Editing a nanobody against acyl carrier protein

The target was acyl carrier protein from Bdellovibrio bacteriovorus.

Target sequence: MAIHPKVKDIIVEQLGVDPDKVKAEASFIDDLGADSLDIVELVMAMEEEFDLEIPDEDAEKLKTVQDVASYLEKKGKA

Starting nanobody, numbered sequentially along the chain: EVQLVESGGGLVKPGGSLRLSCAASGRTFSDLYLAWFRQAPGKEREFVSAISRRGRTLYADSVKGRFTISRDNAKNSLYLQMNSLRAEDTAVYYCAASETGRRSRRAEYWDYWGQGTLVTVSS

Modelled complex:
Amino acid sequence: MAIHPKVKDIIVEQLGVDPDKVKAEASFIDDLGADSLDIVELVMAMEEEFDLEIPDEDAEKLKTVQDVASYLEKKGKA
Amino acid sequence: EVQLVESGGGLVKPGGSLRLSCAASGRTFSDLYLAWFRQAPGKEREFVSAISRRGRTLYADSVKGRFTISRDNAKNSLYLQMNSLRAEDTAVYYCAASETGRRSRRAEYWDYWGQGTLVTVSS
Repeated sequence: MAIHPKVKDIIVEQLGVDPDKVKAEASFIDDLGADSLDIVELVMAMEEEFDLEIPDEDAEKLKTVQDVASYLEKKGKA
Repeated sequence: EVQLVESGGGLVKPGGSLRLSCAASGRTFSDLYLAWFRQAPGKEREFVSAISRRGRTLYADSVKGRFTISRDNAKNSLYLQMNSLRAEDTAVYYCAASETGRRSRRAEYWDYWGQGTLVTVSS
């Protein structure tokens, strides 16, 4: 699966992880070492980068890199 | 250039409440990410809370449920409602603003800072 470069860049920057670890199936918490505050920061960065609002109920479902990529594609942003 | 001025600090007893305000001049808040940080004596400046341009909020675990951040873009103001105050909340509280929301818990990623307002929680 191809991951939008901007999505990958934000994840690498916000979580301080090796870009090679940012795979579609990677869990932010379990695989990339994020805590709950990191997730909120990621959502804020995605909202800014892609100029959209992500309701809290949608944000709670974004657990993997693929979840974010699919959400943004569904919104016509990525 | 934006100038930030905090107010509302003071002495309160444990369990008490305070409301901090931050007023901006020179530029509107509507395009900025806003935050509160605090610094206790002998400690590094610590993240308290942030609010995005769209109103999404972020809280440090130590204040979650007790503190509420809010913004009023029409009044060019940022607020922090602090309830159930504890002795460990004693610190100088700083208002901060930035043009981006990246790594918002890191103090070095914030562009503009106020001078701080002292909050003392003591018997």

All structures and binding effects described here came from computational prediction, with none measured at the bench.

Variant 1. R to S at position 56 in CDR2 and R to N at position 105 in CDR3 gave a poorer predicted binder than the starting baseline. The binder's R56 had formed salt bridges with target E47 and D56, and its R105 with target D35, D38 and E41. The variant could not be placed reliably, plausibly because two positive charges facing an acidic surface were gone.

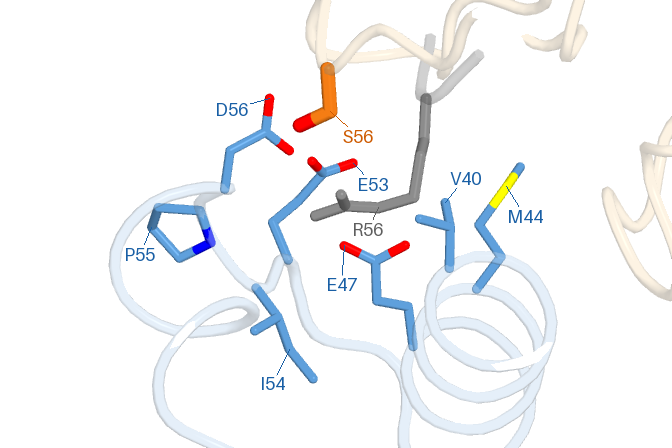
R to S at position 56 near target E47, I54 and D56, with the old side chain gray, the new one orange and target residues blue. The close-ups each come from a single predicted structure, whose polar contacts are dashed; the text counts only contacts that most of the models share.

Variant 2. With R to S at position 102 and R to N at position 105, both in CDR3, the nanobody was a poorer predicted binder. Its R102 had paired with target E13 and rested against Q14. No dependable binding mode emerged, and the shared edit at 105 left the separate cost of losing R102 unclear.

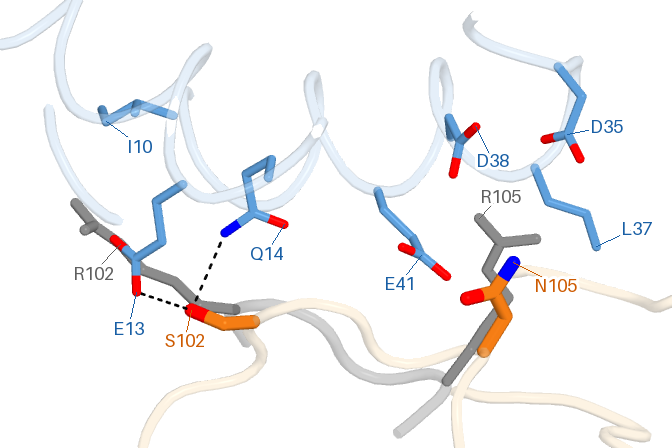
R to S at position 102 and R to N at position 105, with target E13, D38 and E41.

Variant 3. R to Y at position 54 in CDR2 made a better predicted binder and became the baseline. The arginine's salt bridge to target loop residue D51 gave way to hydrogen bonds with D51 and the L52 backbone, while the ring lay against target E47, L52 and E53. That broader contact probably helped. Elsewhere, the binder's R53 switched its salt bridge from target E48 to D51, and its R102 picked up E48.

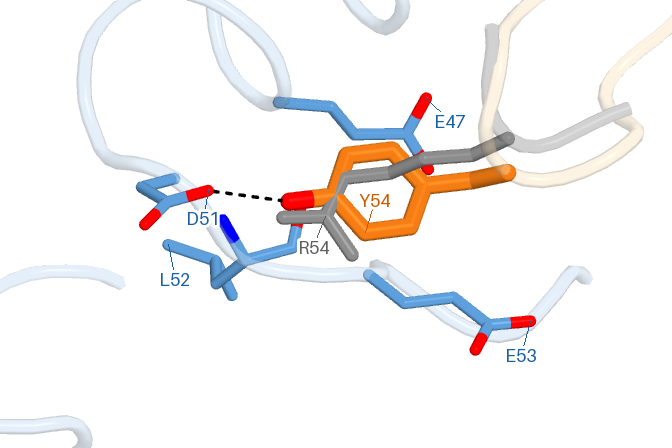
R to Y at position 54, with target E47, D51, L52 and E53.

Variant 4. In CDR3, T to E at position 100 and R to T at position 103 produced a far poorer predicted binder. The binder's T100 had hydrogen-bonded to target E48, and its R103 had lain along target E13 and Q14. Making the loop less positive may have hurt, but the new complex was too uncertain to interpret.

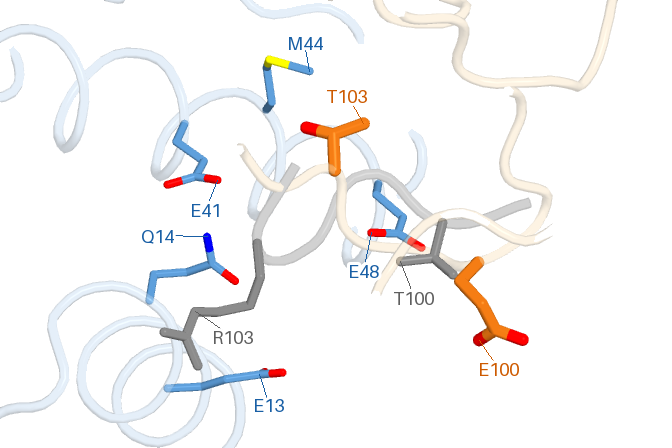
T to E at position 100 and R to T at position 103, overlaid on the earlier pose with target E13, Q14 and E48.

Variant 5. R to S at position 56, this time alone, yielded a poorer predicted binder. Besides its salt bridges, the arginine had hydrogen-bonded to the target's I54 backbone and stretched across V40, V43 and M44. Serine offers neither that charge nor that reach, which likely explains why no convincing complex formed.

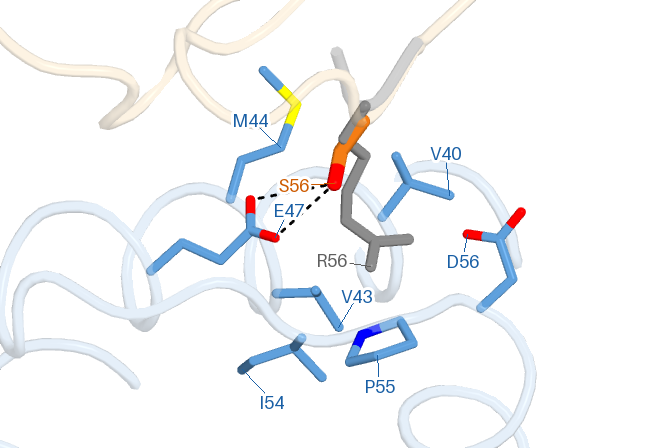
R to S at position 56, with target V43, M44, E47 and D56.

Variant 6. A far poorer predicted binder came from R to G at position 53 with L to G at position 58, both in CDR2.

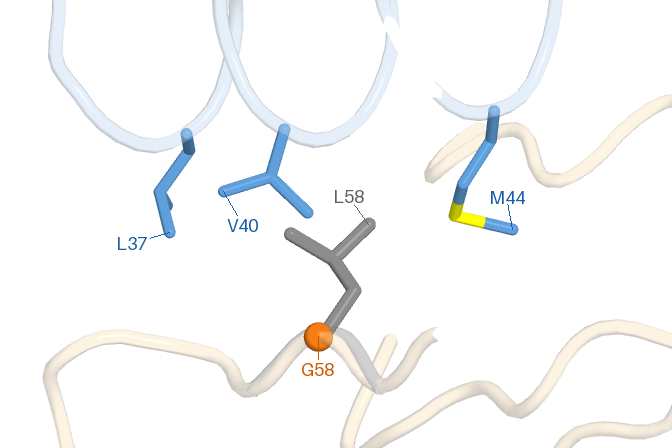
L to G at position 58, overlaid on the earlier pose with target L37, V40 and M44.

Variant 7. Y to I at position 33 in CDR1 left predicted binding about the same and was not kept. Tyrosine had touched target M44 and E48, whereas isoleucine reached only E48. New contacts from the binder's S52 to target M44 and its R53 to target E48 may have compensated.

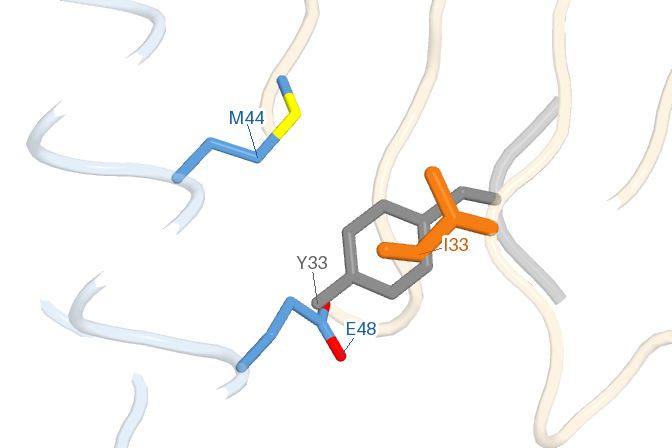
Y to I at position 33, with target M44 and E48.

Variant 8. S to G at position 52 in CDR2 gave a comparable predicted binder, so the baseline stayed. Serine had only grazed target M44 and E47, and glycine still brushed M44, suggesting that the hydroxyl contributed little.

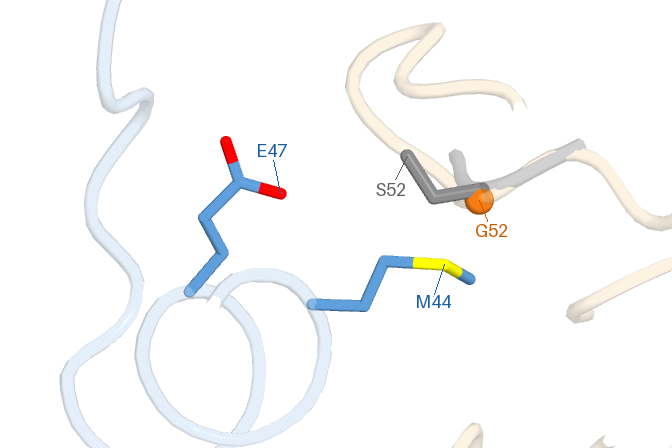
S to G at position 52, with target M44 and E47.

Variant 9. T to E at position 100 on its own made little difference to predicted binding and was set aside. The hydrogen bond to target E48 disappeared, and glutamate found no lasting partner. This pointed to the edit at 103, alone or in combination, as the trouble in variant 4.

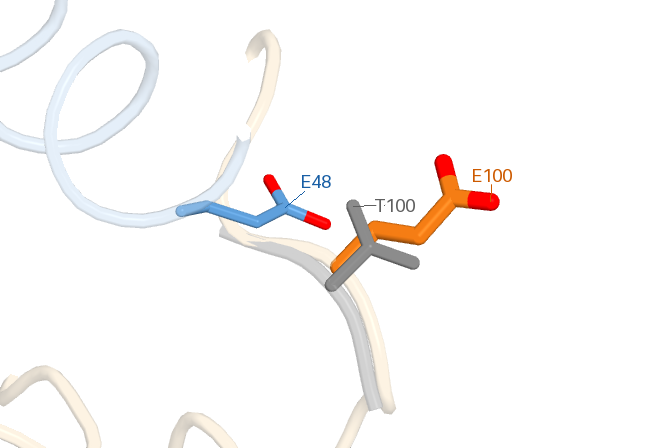
T to E at position 100, with target E48.

Variant 10. Combining R to Q at position 102 with S to G at position 104 in CDR3 made a far poorer predicted binder. The binder's R102 had bridged to target E13, E48 and E49, while its S104 held target E41 through both side chain and backbone. Neutral glutamine cannot replace those salt bridges, though without a trustworthy structure or single edits the blame could not be divided.

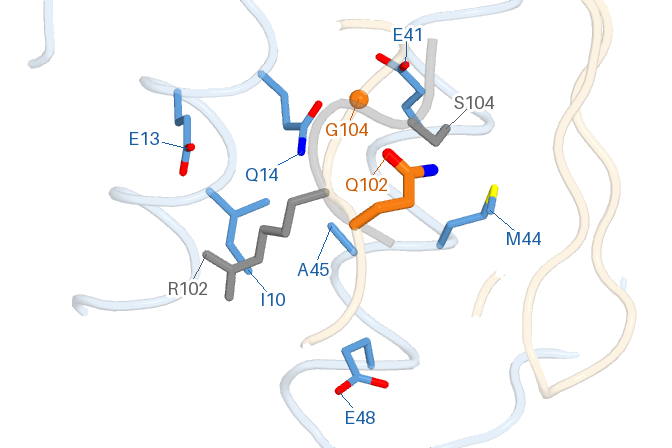
R to Q at position 102 and S to G at position 104, with target E13, E41 and E48.

Variant 11. After R to W at position 105, the nanobody was a far poorer predicted binder. The arginine had leaned on target L37 and paired with D38 and E41 on the same helix, whereas the variant had no well-defined placement. Aromatic bulk apparently could not substitute for a flexible positive side chain here.

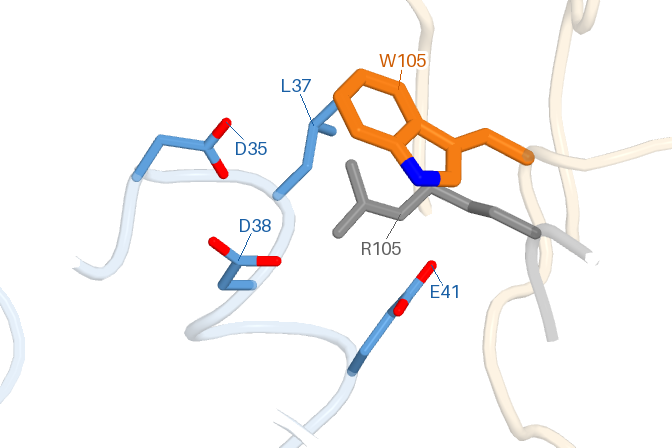
R to W at position 105, with target D35, L37, D38 and E41.

Variant 12. R to Y at position 102 plus R to L at position 103 resulted in a far poorer predicted binder. These arginines had covered target E13 and Q14, with the first also reaching E48 and E49. The new arrangement was uncertain, but uncharged, more hydrophobic residues seemed ill suited to this polar patch.

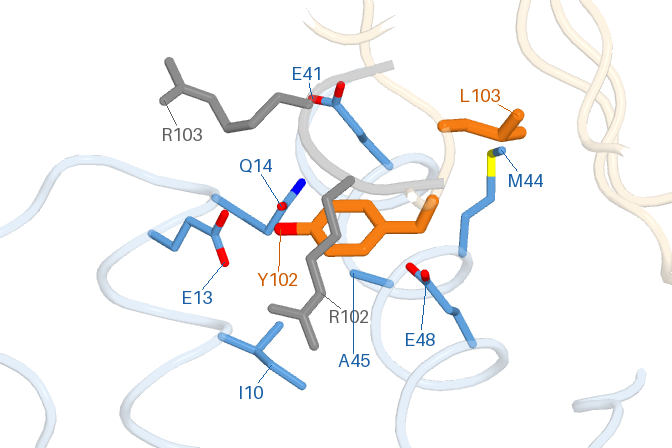
R to Y at position 102 and R to L at position 103, overlaid on the earlier pose with target E13, Q14 and E48.

Variant 13. T to F at position 28 in CDR1 and Y to F at position 54 gave a better predicted binder, and both entered the baseline. Position 28 had no persistent target contact before or after. The binder's F54 gave up the tyrosine's hydrogen bonds but sat against target E47, D51, L52 and E53, so the hydroxyl looked dispensable. The contacts did not clearly explain the gain, and neither edit was tested alone.

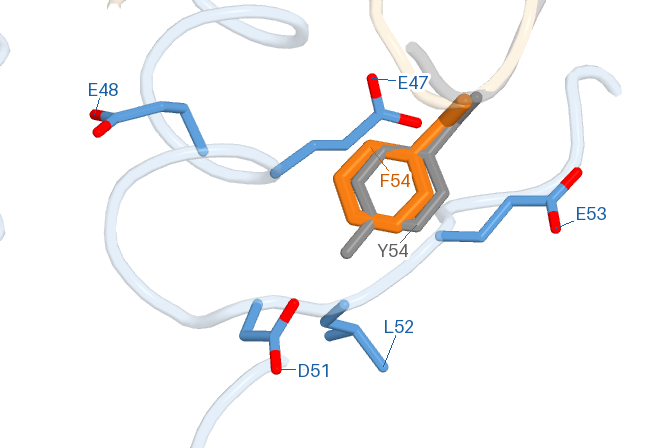
Y to F at position 54, with target E47, D51, L52 and E53.

Variant 14. With T to F at position 57 in CDR2 and S to Y at position 104, the design was a poorer predicted binder. Either residue at 57 merely skimmed target V40. The binder's Y104 kept the backbone hydrogen bond to target E41 but traded the side-chain one for packing against E41 and M44. Meanwhile its Y33 lost touch with M44, possibly through crowding.

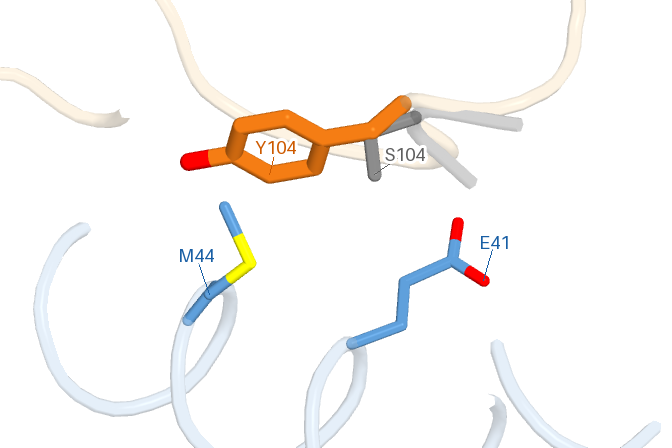
S to Y at position 104, with target E41 and M44.

Variant 15. Y to I at position 33 together with S to L at position 104 produced a better predicted binder, which became the baseline. The binder's L104 kept the backbone bond to target E41 and covered M44, which position 33 no longer reached, and its L58 regained contact with E41. Leucine may suit the methionine better than serine or bulky tyrosine. The edit at 33 had been neutral on an earlier baseline, but could have made room here.

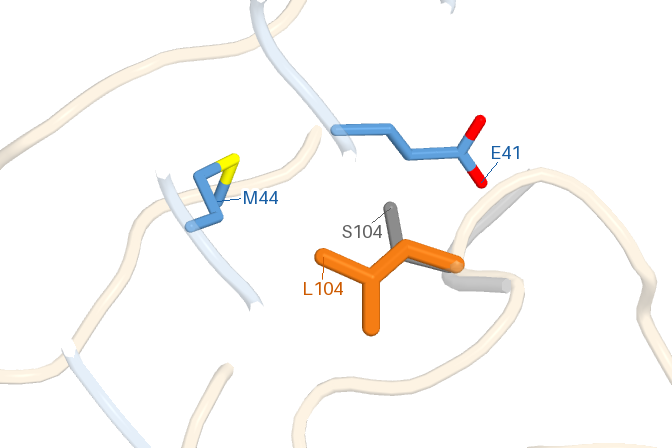
S to L at position 104, with target E41 and M44.

Variant 16. R to H at position 103 and R to K at position 105 left a far poorer predicted binder. Histidine retained contact with target E13 and the backbone bond to Q14. Lysine only rested against target E41, losing the salt bridges to D38 and E41 and the backbone bond. Positive charge alone therefore seemed insufficient at 105, although the histidine may have contributed to the drop.

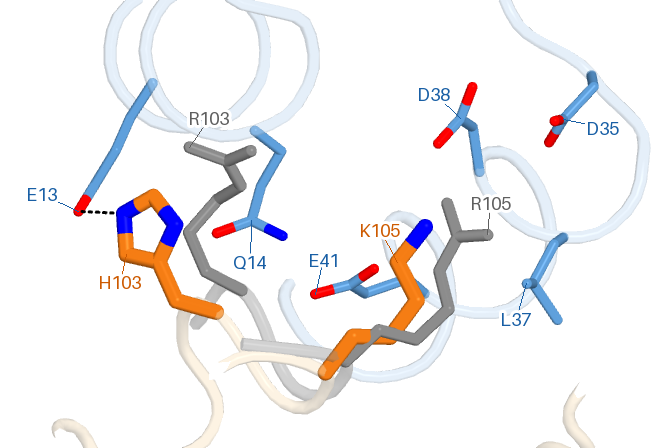
R to H at position 103 and R to K at position 105, with target E13, Q14, D38 and E41.

Variant 17. Y to S at position 59 in CDR2 and Y to P at position 109 in CDR3 left predicted binding essentially unchanged and were not kept. The tyrosines had only brushed target L37 and E13, respectively, which probably explains the tolerance. Serine stayed marginal and proline made no regular contact, while the binder's R102 came near the like-charged target K6.

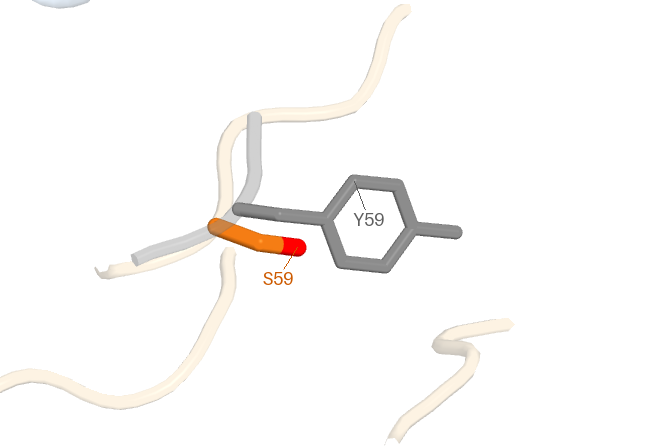
Y to S at position 59, with no target residue close enough to show.

The best design overall was variant 15, carrying F28, I33, F54 and L104. It was a far better predicted binder than the start, with moderate confidence in its modelled interface.

Final sequence: EVQLVESGGGLVKPGGSLRLSCAASGRFFSDLILAWFRQAPGKEREFVSAISRFGRTLYADSVKGRFTISRDNAKNSLYLQMNSLRAEDTAVYYCAASETGRRLRRAEYWDYWGQGTLVTVSS

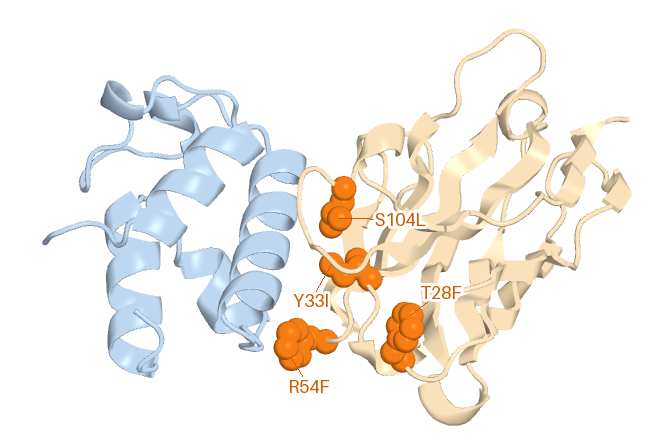
The final complex, with the target pale blue, the binder pale orange and side chains that differ from the start as orange spheres.

Against this acidic target, the predictions favored arginines at binder position 56, facing target E47 and D56, and position 105, facing target D38 and E41. Single edits supported both. Paired edits also argued for keeping the binder's R53 near target E48 and D51, R102 near target E13 and E49, R103 along target E13 and Q14, and a hydrophobic L58 over target L37 and V40. The glycines of variant 6 removed both the D51 salt bridge and that hydrophobic cover, a likely reason they left no reliable complex.

Around those charges, the predictions favored an aromatic ring at binder position 54, against the target's D51 to E53 loop, and leucine at 104, accompanied by isoleucine at 33, to cover target M44 while preserving the backbone bond to E41. Binder positions 52, 59, 100 and 109 tolerated the edits tried. The changes to avoid were stripping the anchoring arginines, treating lysine as their equivalent, cutting interface side chains back to glycine and, more tentatively, placing a large ring at 104.